The target is a STAS domain from Oxalobacteraceae.

Target sequence (residues named without a prefix): MSFTPTSVFTHENATQQLAAGLAAIDAGQSAFAFNQTNSIDSSAVACMLAWQRHAQQRGVKLEFQQLPINLTNLIALYGVAEFL

Starting antibody Fv (heavy chain H:, light chain L:, each numbered sequentially): VH: DVQLQESGPSLVKPSQTLSLTCSVTGDSIRWDLWSWIRKFPGNRLEYMGYVFGDGAANYNPSLKSRISITRDTSKNQYYLDLNSVTTEDTATYYCANGAGYYWGQGTLVTVSA VL: DIVLTQSPATLSVTPGNSVSLSCRASQSVGSYLHWYQQKSHESPRLLIKAASELMSGIPSRFSGSGSGTDFTLSINSVETEDFGMYFCQQVKRSPKTFGGGTKLEIK

Every structure and binding outcome here comes from computation, and nothing has been measured.

## Candidate 1

Q: Verdict on H:W31Y, H:A56P, H:G98T and H:Y101D together?

A: Strongly detrimental in prediction, so the starting design remains the template, the base for further edits. In CDR-H1, H:W31 lies against H11, A14, T15, L18, S43 and C47. The smaller tyrosine hydrogen-bonds to T15 but loses L18 and C47. H:P56 keeps R53 and H:T98 reaches Y78, while H:D101 gives up L77. The H:D54 salt bridge to R53 and the H:K96-independent light-chain hydrogen bond from L:K96 to the Y78 backbone also disappear. Lost nonpolar packing may matter, but no single edit can be blamed.

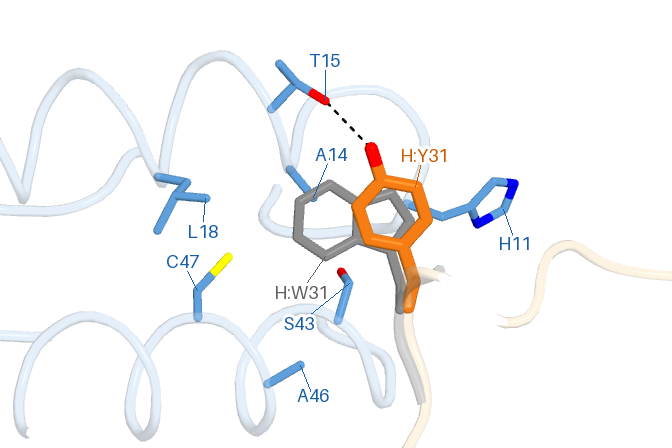
H:W31Y beside H11, A14, T15, L18, S43 and C47, with the old side chain gray, the new one orange and target residues blue. Here and below, any dashes link polar atoms that lie close in one sampled model; the description keeps to bonds found in a majority of the models.

## Candidate 2

Q: Would you expect L:K92P to help this binder engage the target?

A: No, it should hinder engagement, and it is dropped. This CDR-L3 lysine only grazes E82, and proline makes no lasting contact. H:D32 gains S42 and L:V91 gains L77, but H:L33 loses L49, H:F52 loses R53, and L:H34 loses its hydrogen bond to the L77 backbone. Proline's constrained backbone may shift how the antibody sits.

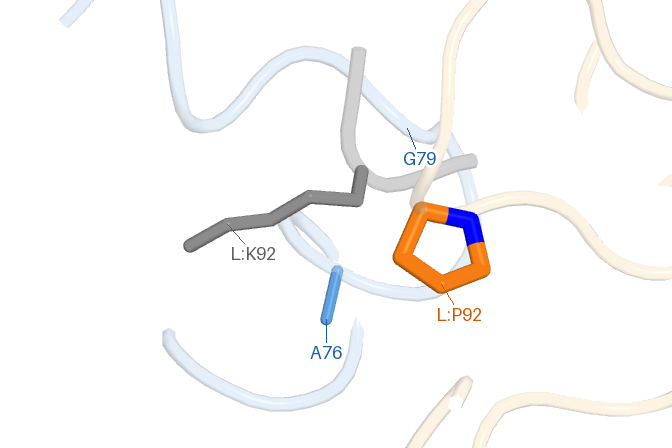
L:K92P with target residues A76 and G79.

## Candidate 3

Q: Would you kindly tell me whether L:R93W is a gain or a loss for binding?

A: A predicted loss, so the template stands. Both arginine and tryptophan merely brush E82 from CDR-L3, leaving the result unexplained by contacts. A positive charge near that glutamate may be useful.

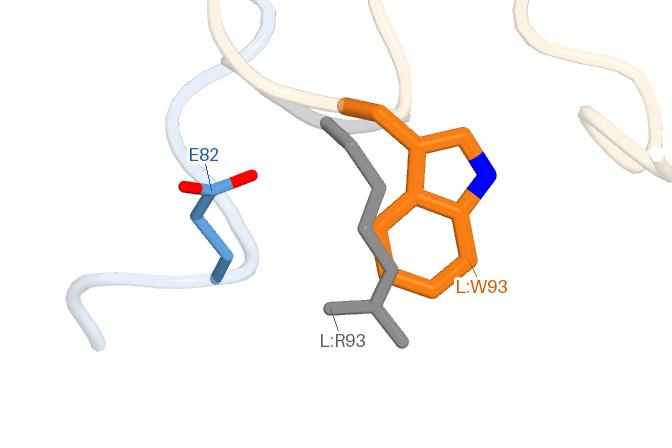
L:R93W near target residue E82.

## Candidate 4

Q: Can you tell me if H:D32G, H:L33F, H:D54T and H:N58S together compromise or strengthen binding?

A: Predicted binding is badly compromised, and none is kept. In the template, H:D32 hydrogen-bonds to Y78, H:L33 presses against L49 and Y78, H:D54 pairs with R53, and H:N58 skims F83. The candidate cannot be placed reliably, so its contacts are unknown. Removing two polar anchors at once is a plausible cause.

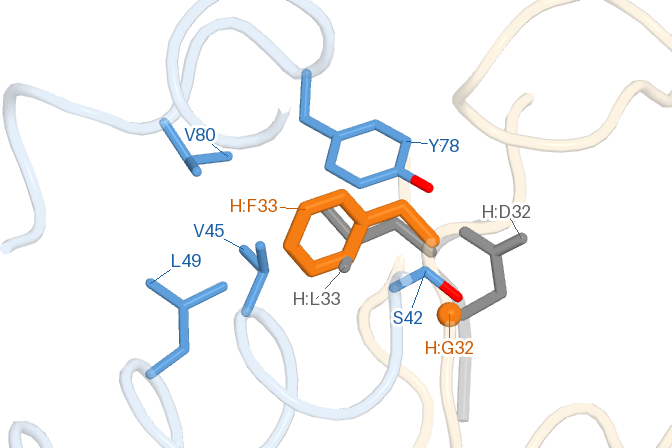
H:L33F and H:D32G with target residues S42, V45, L49, Y78 and V80.

## Candidate 5

Q: Verdict on H:F52Y, H:G98A, H:Y101I and L:E53P together?

A: Predicted to be beneficial, and this becomes the template. In CDR-H3, H:A98 rests against Y78, which glycine hardly reached, while H:I101 loosens contact with L77. H:Y52 keeps L49 and R53 but leaves A46, which H:L33 picks up. L:P53 loses a faint contact with N73, and L:Y32 gains A81. The added methyl group against Y78 may help, though the credit belongs to the set.

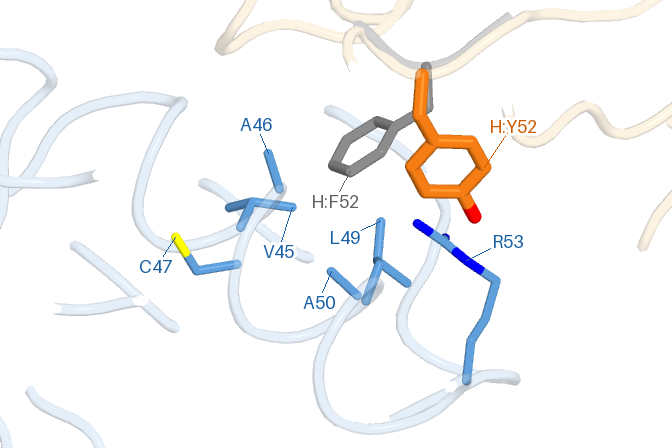
H:F52Y near target residues A46, L49, A50 and R53.

## Candidate 6

Q: Would you expect H:W31F, H:L33F, H:A98T and L:R93D together to help engagement?

A: No, they should hinder it severely, and all are discarded. Of tryptophan's broad packing, H:F31 keeps only H11, and a backbone hydrogen bond to S43 goes too. H:F33 adds V45 and H:T98 still meets Y78, but L:D93 puts a negative charge near E82. H:Y52 and H:A56 both lose R53. Reduced packing and charge repulsion could each contribute.

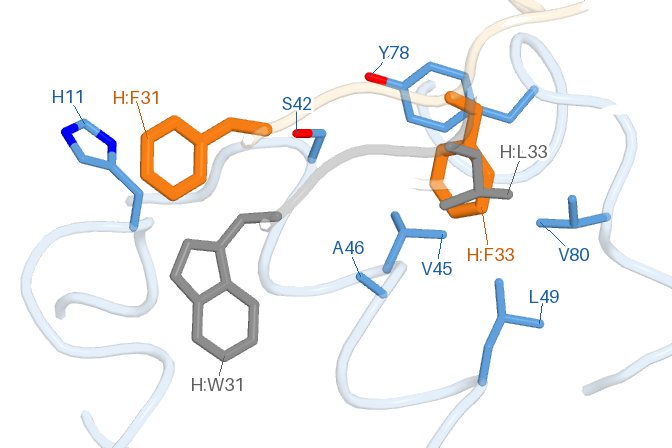
H:W31F and H:L33F with target residues H11, S42, V45, A46, L49 and Y78.

## Candidate 7

Q: In your view, is H:Y50N a gain or a loss for binding?

A: Seemingly a wash in prediction, so the template is unchanged. The CDR-H2 tyrosine only grazes V80 and F83, and asparagine holds no consistent contact. H:W31 also loses its backbone hydrogen bond to S43. The ring at H:50 appears to contribute little.

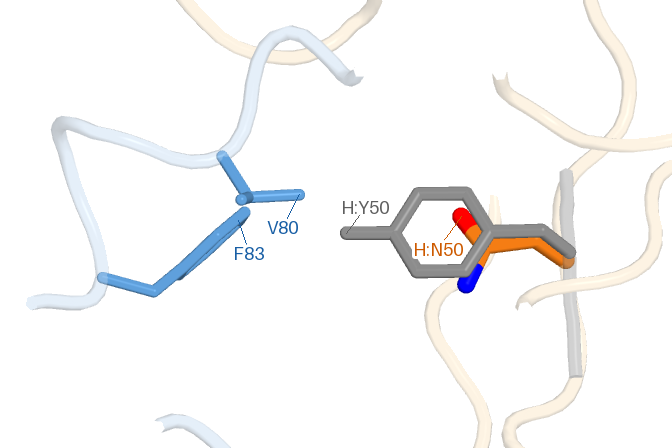
H:Y50N near target residues V80 and F83.

## Candidate 8

Q: Can you tell me if L:K96H compromises or strengthens binding?

A: Predicted binding is about the same, and lysine stays. From CDR-L3, lysine hydrogen-bonds to the Y78 backbone and lies against the loop residue G79. Histidine keeps that packing and bonds to the G79 backbone instead, suggesting that either polar side chain can serve.

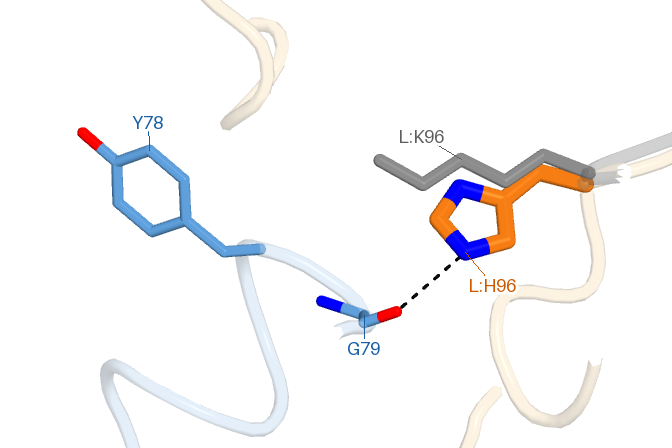
L:K96H beside target residues Y78 and G79.

## Candidate 9

Q: Verdict on H:D32L?

A: Strongly detrimental in prediction, so aspartate stays. H:D32 packs against Y78 and hydrogen-bonds to it, whereas leucine only brushes Y78 and S42. Neighbouring H:W31 loses its backbone bond to S43. Leucine's side chain cannot accept a hydrogen bond, which probably costs the loop an anchor.

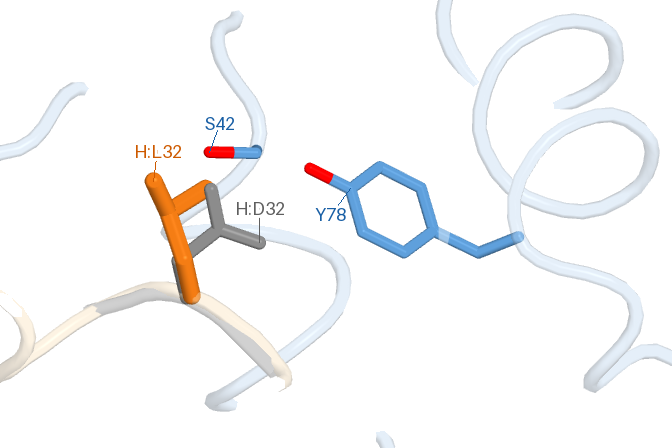
H:D32L with target residues S42 and Y78.

## Candidate 10

Q: Would you expect H:W31F, H:D32G, H:Y52F and H:A98G together to help engagement?

A: No, they should greatly hinder it, and the template holds. H:F31 packs against only A14 and S43, H:G32 loses Y78, H:F52 loses R53, and H:G98 scarcely reaches L77 and Y78. Every edit removes atoms, and the thinner contact around Y78 and at H:31 probably adds up.

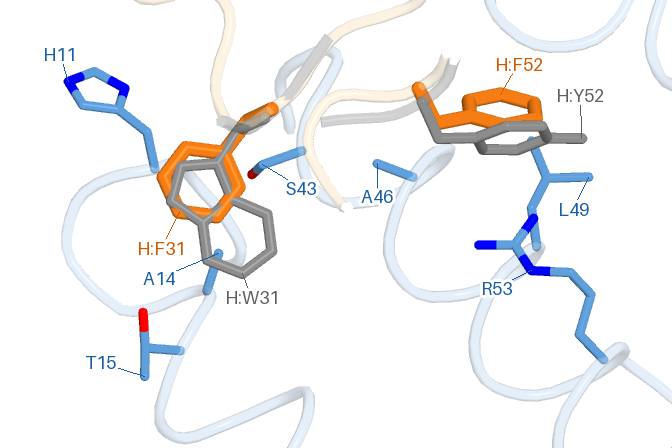
H:W31F and H:Y52F with target residues H11, A14, T15, S43, L49 and R53.

## Candidate 11

Q: Would you kindly tell me whether combining H:D32S, H:Y50F, H:N97Q and L:S94Y is a gain or a loss?

A: A predicted loss, and none carries forward. H:S32 gives up the hydrogen bond to Y78, although H:Q97 forms one. L:Y94 loses serine's side-chain bond to E82 but keeps the backbone one, and joins H:F50 and H:N58 against F83. H:I101 gains L77 and Y78, while H:A99 loses L77. The new contacts apparently fail to repay those surrendered.

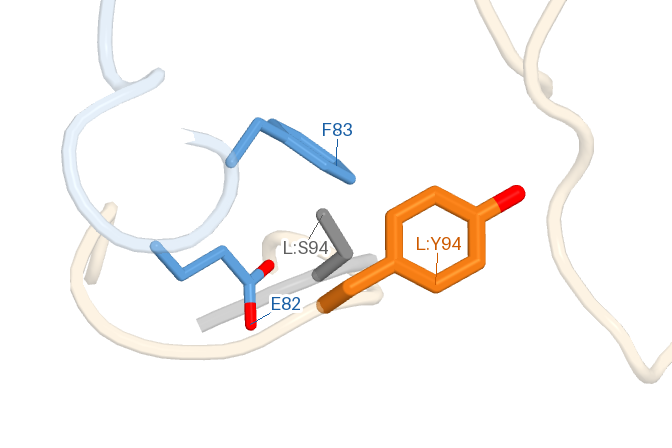
L:S94Y beside target residues E82 and F83.

## Candidate 12

Q: Can you tell me if H:Y52F, H:A56L, L:K49R and L:R93Y together compromise or strengthen binding?

A: Predicted binding is compromised, so the template remains. H:F52 keeps R53 but loses L49. H:L56 still meets R53, the framework residue L:R49 still meets L77, and L:Y93 skims E82 as arginine did. These small contact changes explain little, though L:R93 is again replaced in a losing candidate.

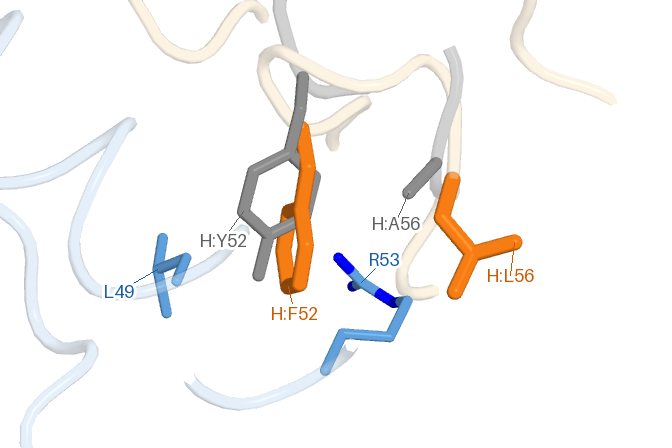
H:Y52F and H:A56L near target residues L49 and R53.

## Candidate 13

Q: Verdict on H:Y52S?

A: Beneficial in prediction, making this the new template. Tyrosine lies against L49 and R53 on a target helix, whereas serine only grazes R53, and H:L33 loses A46. Contacts alone do not explain the gain. Perhaps an aromatic ring crowds this part of CDR-H2, and a small polar residue fits more easily.

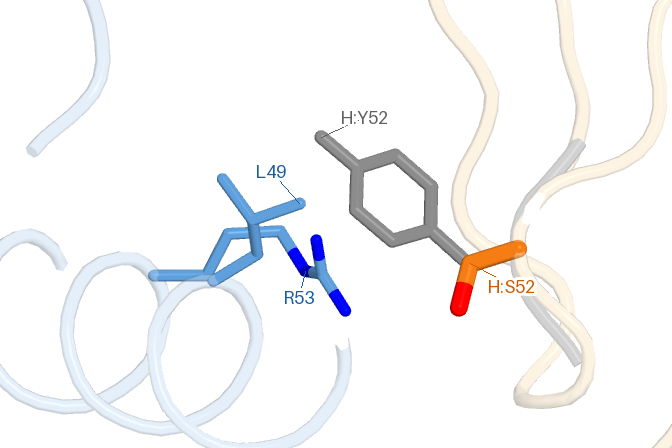
H:Y52S near target residues L49 and R53.

## Candidate 14

Q: Would you expect L:V91F to help this binder engage the target?

A: No, it should hinder engagement, so valine stays. Phenylalanine keeps valine's contact with G79 and adds A76, while H:L33 regains A46. However, L:H34 loses its hydrogen bond to the L77 backbone, and L:K96 no longer packs against G79. The larger ring may push these neighbours out of place.

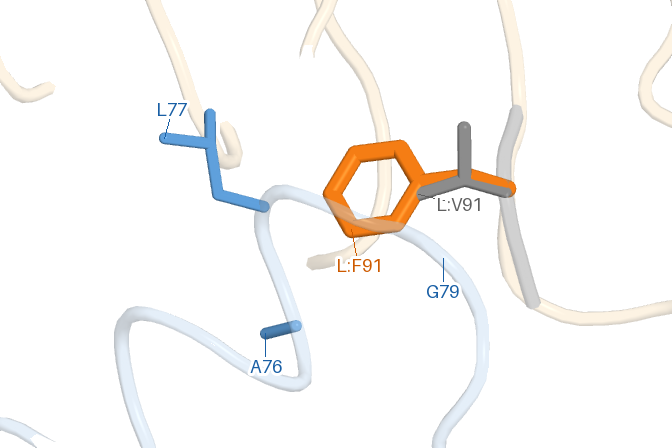
L:V91F with target residues A76, L77 and G79.

## Candidate 15

Q: In your view, is combining H:N58L, H:A98F, L:V91H and L:K96F a gain or a loss?

A: A large predicted loss, and all are dropped. In the template, H:N58 skims F83, H:A98 meets Y78, and L:V91 and L:K96 lie against G79. No dependable binding pose emerges for the candidate. Three new rings may overcrowd Y78 and G79, and phenylalanine cannot make lysine's hydrogen bond to the Y78 backbone.

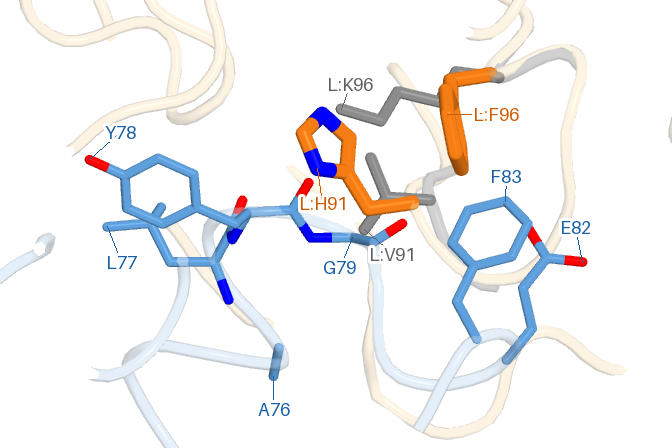
L:K96F and L:V91H laid onto the template's pose, with target residues A76, L77, Y78, G79, E82 and F83.

## Candidate 16

Q: Can you tell me if H:D32P compromises or strengthens binding?

A: Predicted binding is severely compromised, and aspartate is retained. H:D32 packs against S42 and Y78 and hydrogen-bonds to Y78, while proline hardly reaches either. H:Y50 gains V80, but H:W31 loses L18 and its backbone bonds to S42 and S43. Proline probably distorts CDR-H1 as well as removing the polar anchor.

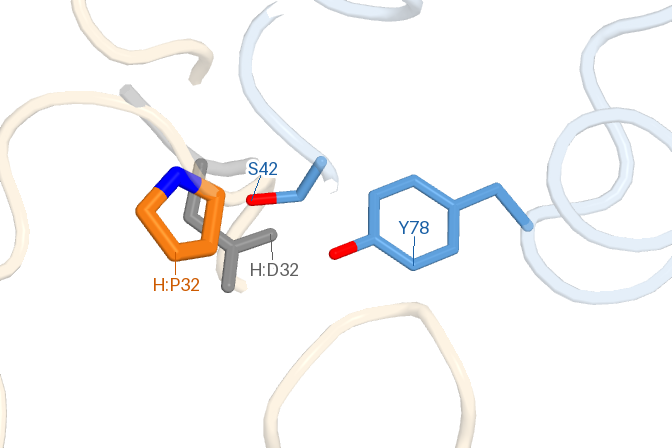
H:D32P with target residues S42 and Y78.

## What the target wants

Candidate 13 is the best overall, with a confidently modelled interface and far better predicted binding than the start. Its net edits are H:F52S, H:G98A, H:Y101I and L:E53P.

Final sequence: VH: DVQLQESGPSLVKPSQTLSLTCSVTGDSIRWDLWSWIRKFPGNRLEYMGYVSGDGAANYNPSLKSRISITRDTSKNQYYLDLNSVTTEDTATYYCANAAGIYWGQGTLVTVSA VL: DIVLTQSPATLSVTPGNSVSLSCRASQSVGSYLHWYQQKSHESPRLLIKAASPLMSGIPSRFSGSGSGTDFTLSINSVETEDFGMYFCQQVKRSPKTFGGGTKLEIK

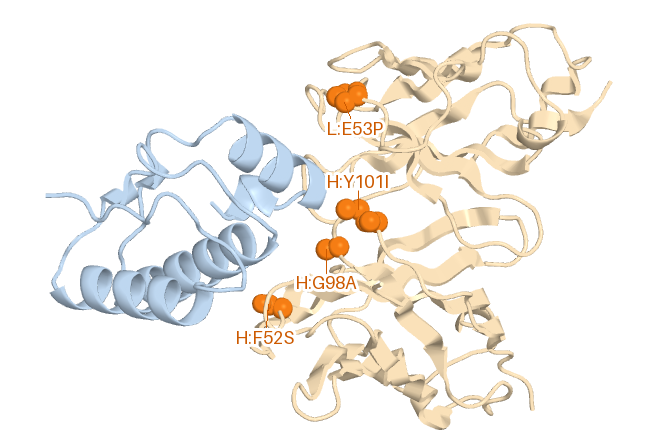
The whole final complex, with the target pale blue, the binder pale orange and side chains that differ from the start as orange spheres.

The predictions favor tryptophan at H:31, spanning H11, A14, T15, L18, S43 and C47, although its replacements appear only alongside other edits. They favor aspartate at H:32 to hydrogen-bond to Y78, with H:L33, H:A98 and H:A99 supplying compact nonpolar contact around that tyrosine. Near R53, serine is preferred to tyrosine at H:52, and the best design keeps the H:D54 salt bridge.

On the light chain, the predictions favor a modest side chain such as valine at L:91, and hydrogen bonds to the L77–G79 backbone from L:H34 and from lysine or histidine at L:96. Near E82, they favor keeping L:S94 and L:R93.

Avoid leucine or proline at H:32, proline at L:92, bulky rings against G79, and aromatic or acidic replacements for L:R93. Extra contacts alone do not ensure better predicted binding, especially when they displace an existing hydrogen bond.